# Side-chain replacements in a nanobody against a TonB C-terminal domain-containing protein

The surface covered by the nanobody comprised a β-strand, with backbone available for hydrogen bonding, and neighbouring loops bearing methionine, lysine and tryptophan side chains. It belonged to a TonB C-terminal domain-containing protein from a Rikenellaceae bacterium. All structures and outcomes described here were computed, and none was measured.

Target sequence: MYVYQRYPREAVRDGIQGRVLVDFVIDTKGKVSEVKVSKGVDELLDAEAVRVISSSPDWKPAMMGGKKVKCAMSVYVDFKLEKRK

Starting nanobody: QVQLVESGGGLVQAGGSLRLSCAASGYIGDVKFMGWFRQAPGKEREGVAAMATDESEWLYADSVKGRFTISRDKGKNTVYLQMDSLKPEDTATYYCAAGRRVGNDIDFSHWGQGTQVTVSS

Predicted structure:
């Protein structure tokens, strides 16, 4: 289940977009820890990416071949501005 | 039909490195993840690392975090496992696998024949 991304207003105003790579650990109960930006874009986008990953209460335990495992994960969080003009 | 062929296994001293390769041929469609599993004698097969083929996601078992790196070669259907700081506990047959995400699991439906990695103390 996702936590909704909140695109920072200043980043929208300044046209800042990109992909933030976030490293984290998920334990066998689905608890997220050790959240760290490993490839950032901008302070505002990086902070929002960390918030989304850290505050997602419904991360499920990682499964590999049907077995719950403690995993280190790396995931891109995308920030893309829709073109309106 | 998807075929997976591993290579790069061998004998190495503890603390050493190996790089495994998995060449995929003939597969199209629903394969969205590739990964590595291992099985030591008398133990169940366990997941080691996986990555999305679109390079959006990587997973590592906690026991190999920081020591192993999964990667892929753009333009080829080849995935690699770089294994550094090897320990005797890493001794196993290593299998390449391919599959797709089903819910919060990755369903690995295609498997290679395996390559032996032996780490001596």
């Amino acid at each position: 289940m996702y936590v909704y991304q909140r695109y920072p207003r200043e980043a929208v105003r300044d046209g800042i977009q990109g992909r933030v790579l976030v490293d984290f650990v998920i334990d066998t109960k689905g608890k997220v820890s050790e959240v760290k930006v490993s490839k950032g874009v901008d302070e505002l986008l990086d902070a929002e990416a960390v918030r989304v990953i850290s505050s997602s209460p419904d991360w499920k335990p990682a499964m590999m071949g049907g077995k719950k495992v403690k995993c280190a994960m790396s995931v891109y969080v995308d920030f893309k501005l829709e073109k309106r003009k | 039909q998807v075929q997976l062929v591993e290579s790069g296994g061998g004998l190495v001293q503890a603390g050493g490195s190996l790089r495994l390769s998995c060449a995929a041929s003939g597969y199209i469609g629903d394969v969205k993840f590739m990964g590595w599993f291992r099985q030591a004698p008398g133990k169940e097969r366990e997941g080691v690392a996986a990555m999305a083929t679109d390079e959006s996601e990587w997973l590592y078992a906690d026991s190999v975090k920081g020591r192993f790196t999964i990667s892929r070669d753009k333009g080829k259907n080849t995935v690699y496992l770089q294994m550094d700081s090897l320990k005797p506990e890493d001794t196993a047959t290593y299998y390449c696998a391919a599959g797709r995400r089903v819910g919060n699991d990755i369903d690995f439906s295609h498997w290679g024949q395996g390559t032996q990695v032996t780490v001596s103390s």

Residues were numbered sequentially along each chain, without an antibody scheme. Initially, binder Ser56, Trp58, Tyr60 and Asp62, running from the CDR2 loop into the framework, formed backbone hydrogen bonds with target Tyr76, Ser74, Ala72 and Lys70, respectively. CDR3 met the target loop around Lys60 and Met63. Each design was made from, and compared with, the best so far, termed the parent.

## Phe33Trp and Glu57Gln

Binder Phe33, in CDR1, had no steady target contact, while Glu57, in CDR2, rested against target Met73. With Phe33Trp and Glu57Gln, the design was predicted to bind more tightly and became the parent. Gln57 touched target Met73 and Val75, Trp33 made no steady contact, and a salt bridge between binder Lys65 and target Glu34 disappeared. A neutral amide may have suited this hydrophobic patch better than a carboxylate, although neither replacement was tested alone.

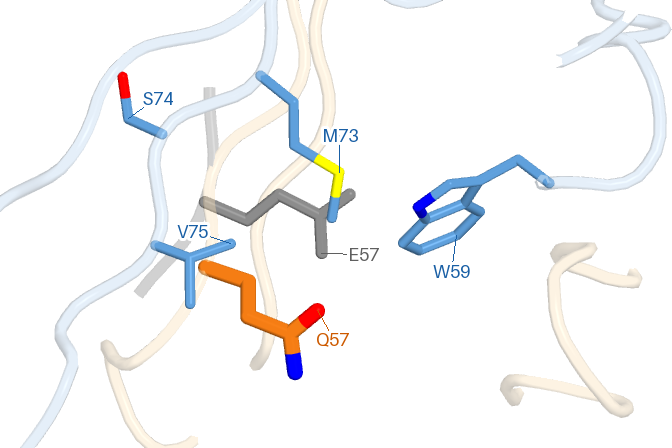
Glu57Gln, with the old side chain in gray, the new in orange, and target Trp59, Met73, Ser74 and Val75 in blue. Each close-up shows one of several predicted models, with close polar atoms joined by dashes; some don't hold up in repeat predictions, and the text doesn't count them.

## Glu55Asp and Arg101Tyr

Glu55Asp shortened a CDR2 residue that grazed target Arg19 and Tyr76, and Arg101Tyr altered a CDR3 residue lying against target Trp59. The pair was expected to hurt greatly and was discarded. No reliable binding geometry emerged. Arginine can stack its charged group on an indole ring, so losing that interaction was one possible cause.

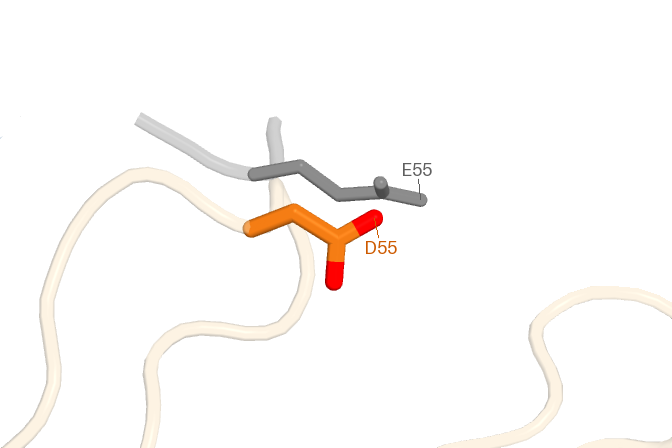
Glu55Asp, with no target residue near enough to be drawn.

## Ser56Ile

Binder Ser56 shared a backbone hydrogen bond with target Tyr76. Ser56Ile alone gave a design predicted to bind far more weakly, and the parent was kept. The variant could not be placed with confidence. Since isoleucine offers the same backbone groups, its larger, nonpolar side chain probably interfered with the strand pairing.

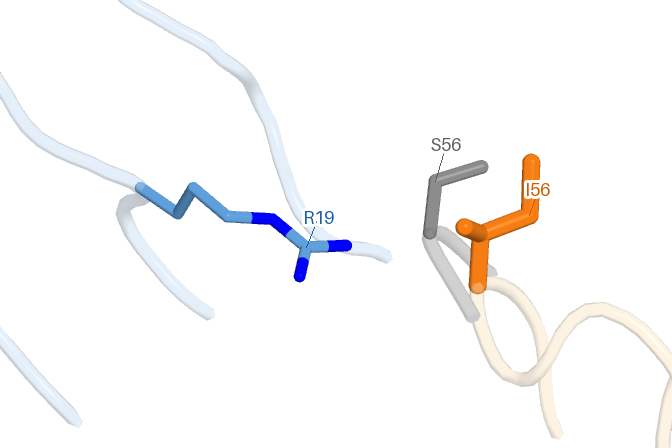
Ser56Ile beside target Arg19.

## Arg101Tyr and Asp105Ser

Arg101Tyr, at the contact with target Trp59, was next combined with Asp105Ser, at a CDR3 position lacking steady contacts in this parent. Predicted binding was much weaker, so neither was retained. The complex had no dependable arrangement. Two such results with Tyr101 cast suspicion on it without isolating its effect.

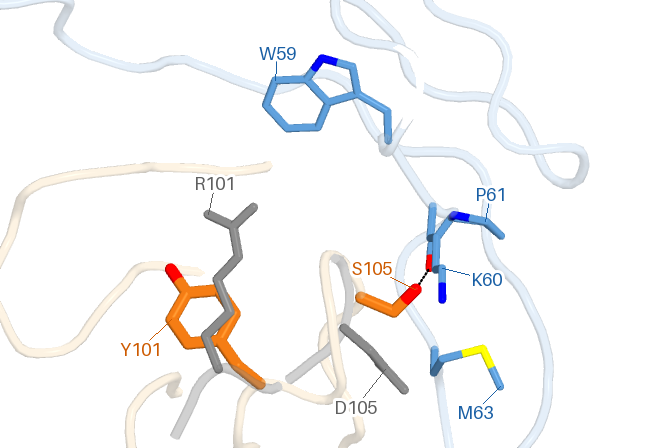
Asp105Ser and Arg101Tyr with target Trp59, Lys60, Pro61 and Met63.

## Gln57Trp and Asn104Val

Binder Gln57 lay against target Met73 and Val75, and Asn104, in CDR3, against target Trp59. Together, Gln57Trp and Asn104Val were expected to hurt severely and were dropped. The modelled placement was uncertain. Tryptophan may have crowded the target strand, or valine may have removed a useful polar group.

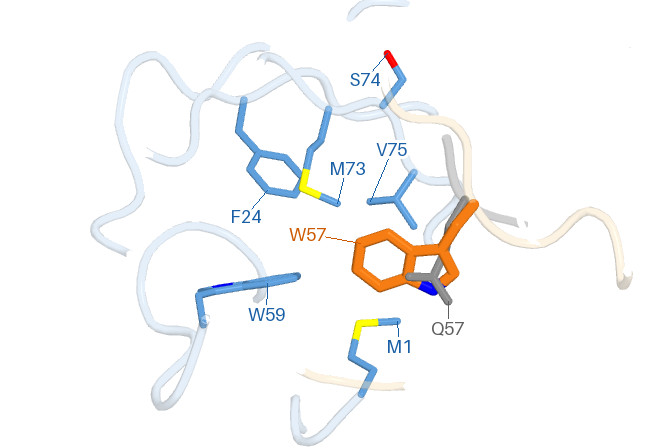
Gln57Trp among target residues including Trp59, Met73 and Val75.

## Leu59Ser and Arg101Lys

Leu59Ser changed a CDR2 side chain nestled among target Met64, Cys71 and Met73, while Arg101Lys kept a positive charge beside target Trp59. This design was predicted to bind much more weakly and was set aside. No convincing complex formed in the model. Serine would fill the hydrophobic patch poorly, though lysine might also have been an inadequate substitute for arginine's flat guanidinium group.

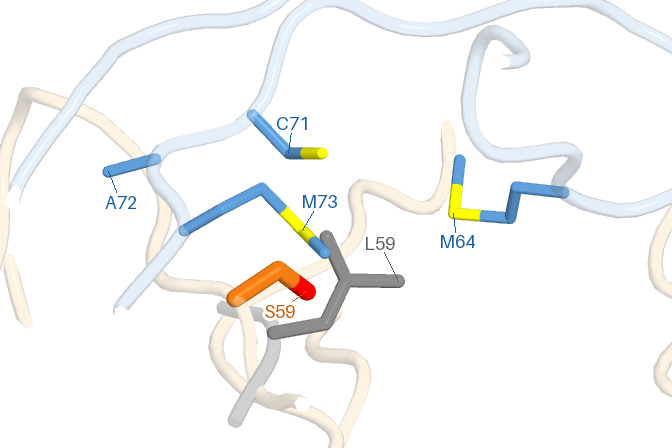
Leu59Ser with target Met64, Cys71, Ala72 and Met73.

## Trp33Phe and Trp58Phe

Trp33Phe restored the original residue at a position without steady contacts. Trp58Phe shrank a CDR2 residue that leaned on target Ser74 and Tyr76 and paired with the Ser74 backbone. The combination was expected to hurt greatly, leaving the parent in place. Its contacts could not be established. Because the starting design had formed an interface with Phe33, the smaller ring at position 58 seemed the likelier cause.

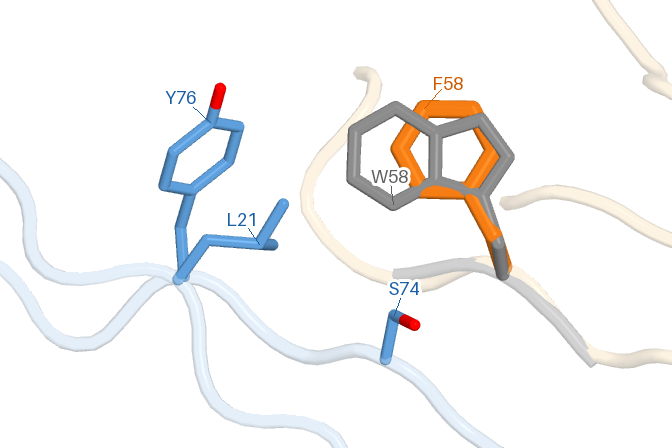
Trp58Phe, overlaid on the parent's pose, with target Leu21, Ser74 and Tyr76.

## Ile28Leu and Asn104Asp

Binder Ile28, in CDR1, made no lasting contact, whereas Asn104 touched target Trp59. The design carrying Ile28Leu and Asn104Asp was predicted to bind far more weakly and was abandoned. Its orientation was unresolved. Aspartate resembles asparagine in shape but adds charge and loses a hydrogen-bond donor, which may have mattered near target Asp58.

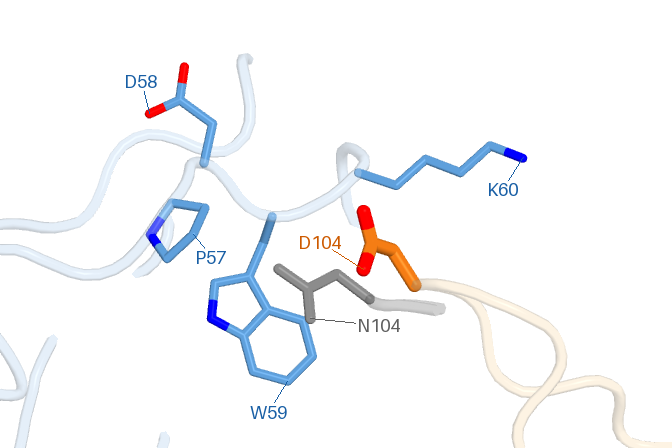
Asn104Asp, overlaid on the parent's pose, with target Pro57, Asp58, Trp59 and Lys60.

## Trp58Ser and Asp105Ser

Trp58Ser removed the ring resting on target Ser74 and Tyr76, and Asp105Ser changed a residue with no steady partner. The replacements were expected to hurt markedly and were not kept. No trustworthy interface was obtained, plausibly because serine could not cover the strand as the broad indole had.

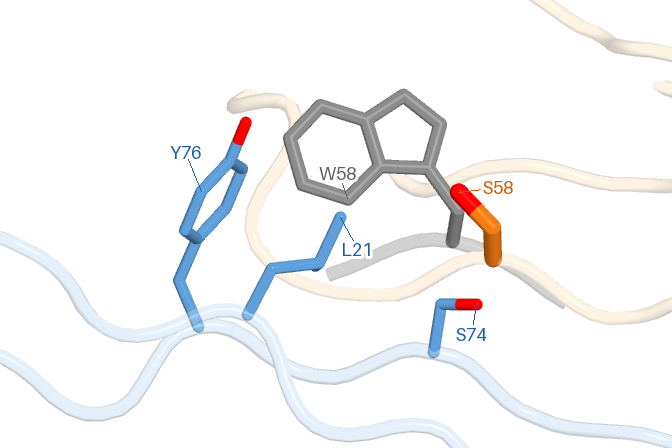
Trp58Ser with target Leu21, Ser74 and Tyr76.

## Ile28Thr

Ile28Thr placed a smaller, polar residue at a CDR1 position without steady target contact. The design was predicted to bind more tightly and became the parent. Thr28 likewise had no steady partner, but binder Asn104 gained a hydrogen bond to the backbone of target Pro57. Contacts at position 28 did not explain the gain, which may have been indirect.

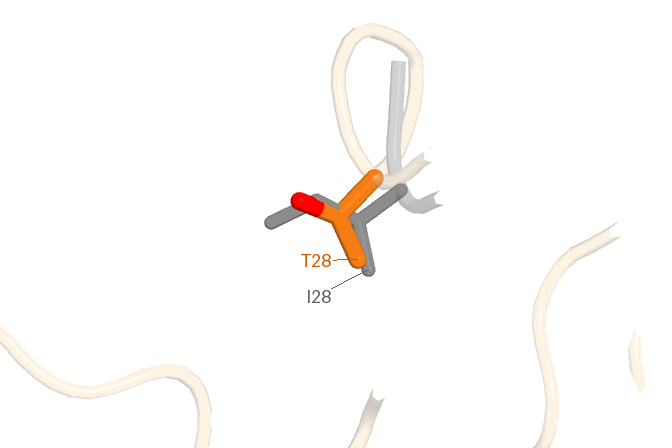
Ile28Thr, with no target residue close enough to appear.

## Ser56Tyr and Gln57Ser

Binder Ser56 paired with the backbone of target Tyr76, and Gln57 covered target Met73 and Val75. With Ser56Tyr and Gln57Ser, much weaker binding was predicted, and the parent stood. The model settled on no reliable geometry. Bulk at position 56 may again have been responsible, although shortening residue 57 could have contributed.

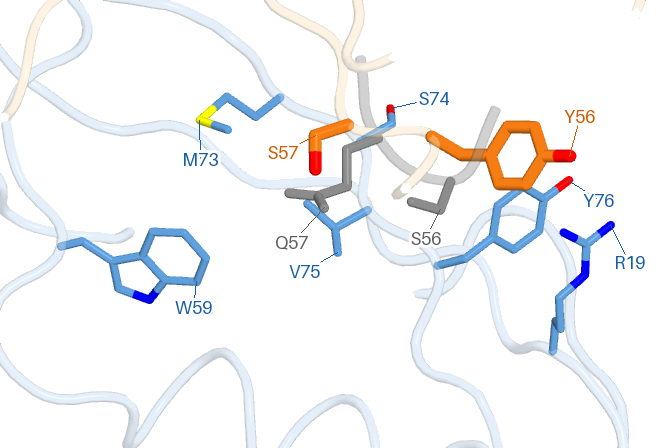
Ser56Tyr and Gln57Ser with target residues including Arg19, Met73, Val75 and Tyr76.

## Arg101Leu and Ile106Thr

In CDR3, Arg101 touched target Trp59 and Ile106 touched target Met63. Arg101Leu with Ile106Thr was expected to hurt greatly and was rejected. The binding mode was uncertain. Leucine cannot make a cation–π interaction and threonine offers less nonpolar surface, so either might have loosened the hold on the target loop.

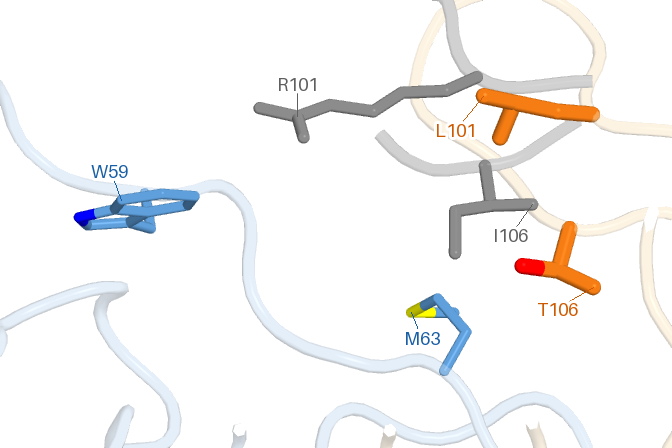
Ile106Thr and Arg101Leu with target Trp59 and Met63.

## Trp58Thr and Asn104His

Trp58Thr removed the ring over target Ser74 and Tyr76. Asn104His changed a residue that now touched target Trp59 and hydrogen-bonded to the backbone of target Pro57, Asp58 and Lys60. The design was predicted to bind far more weakly and went no further. It could not be positioned reliably, perhaps through lost aromatic packing, disturbed hydrogen bonds, or both.

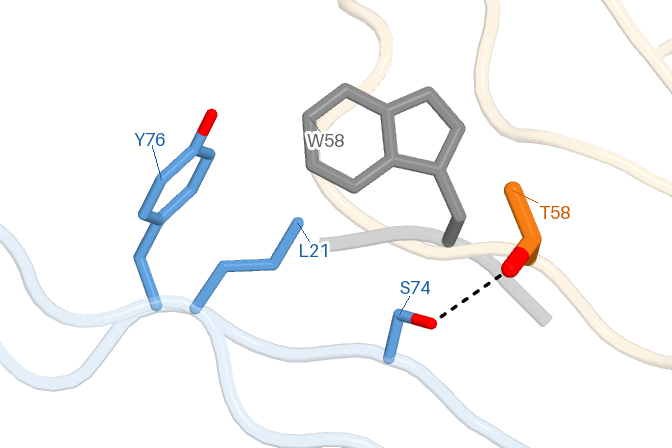
Trp58Thr with target Leu21, Ser74 and Tyr76.

## Asn104Leu and Phe108His

Asn104Leu removed the amide bonded to target Pro57 and Asp58, while Phe108His altered a CDR3 residue with no persistent contact. These replacements were expected to hurt severely, so the parent remained. No credible placement resulted. Leucine is near asparagine in size, but its side chain cannot hydrogen-bond, which offered a possible explanation.

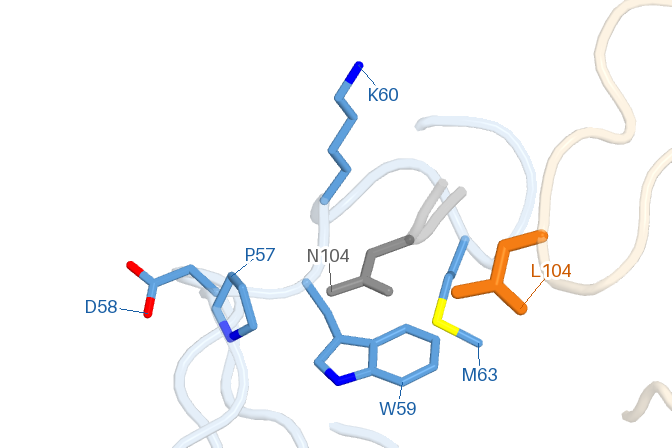
Asn104Leu, overlaid on the parent's pose, with target Pro57, Asp58, Trp59, Lys60 and Met63.

## Leu59Ile and Asn104Glu

Binder Leu59 sat among target Met63, Met64, Cys71 and Met73, and Asn104 held the target loop from Pro57 to Lys60. With Leu59Ile and Asn104Glu, the design was predicted to bind much more weakly and was not adopted. Ile59 kept all but the Met63 contact, whereas Glu104 merely touched target Lys60, without the former hydrogen bonds. Binder Gln57, Arg101 and Asp105 lost their packing against target Met73, Trp59 and Lys60, respectively. A new salt bridge from binder Glu44 to target Lys67 apparently could not offset these losses.

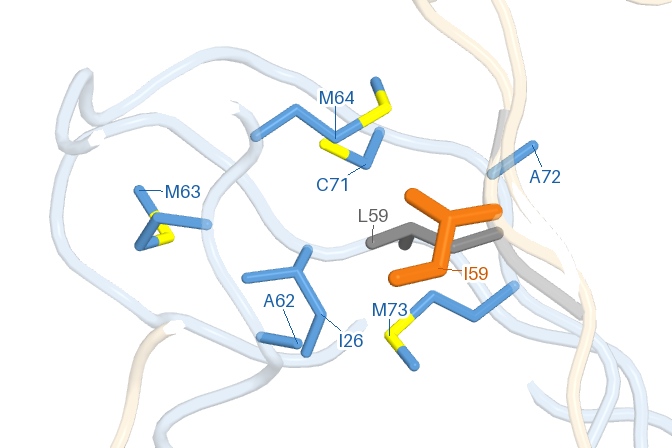
Leu59Ile with target residues including Met63, Met64, Cys71 and Met73.

## Thr53Val and Ser56Thr

In CDR2, Thr53 had no steady contact and Ser56 paired with target Tyr76. Thr53Val and Ser56Thr were together expected to help, and both were carried forward. Thr56 preserved the backbone bond, and Val53 had no steady partner. Binder Trp33 took over from Gln57 against target Met73, while framework Arg45 gained hydrogen bonds to the backbone of target Gly65 and Lys67. The nanobody may have settled slightly differently, although neither replacement could be credited alone.

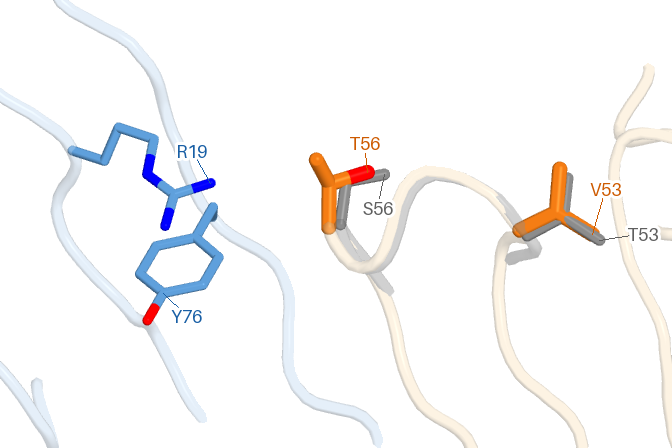
Ser56Thr and Thr53Val with target Arg19 and Tyr76.

## Ile28Thr, Phe33Trp, Thr53Val, Ser56Thr and Glu57Gln combined

The best design overall carried these five replacements. It had a confidently modelled interface and was predicted to bind far more tightly than the starting nanobody.

Final nanobody: QVQLVESGGGLVQAGGSLRLSCAASGYTGDVKWMGWFRQAPGKEREGVAAMAVDETQWLYADSVKGRFTISRDKGKNTVYLQMDSLKPEDTATYYCAAGRRVGNDIDFSHWGQGTQVTVSS

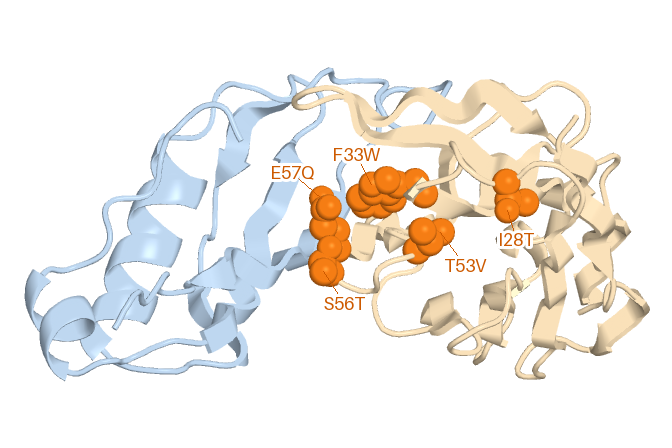
The whole final complex, with the target in pale blue, the binder in pale orange and side chains differing from the start as orange spheres.

The predictions favored backbone pairing of binder positions 56, 58, 60 and 62 with the target segment from Lys70 to Tyr76. Along it, they favored small, polar serine or threonine at 56, neutral glutamine at 57, tryptophan at 58 and leucine at 59 for the methionine-rich patch. Binder Trp33 added packing on target Met73, and framework Phe37 and Arg45 engaged the loop around target Gly65. In CDR3, the preferred residues were Arg101 against target Trp59 and Asn104, whose final hydrogen bonds reached target Ser56, Pro57 and Lys60.

The predictions argued against bulky residues at binder position 56, smaller ones at 58, and replacing Leu59, Arg101 or Asn104 even conservatively, although most of that evidence came from paired replacements. They favored modest changes around these anchors that left the backbone pairing intact.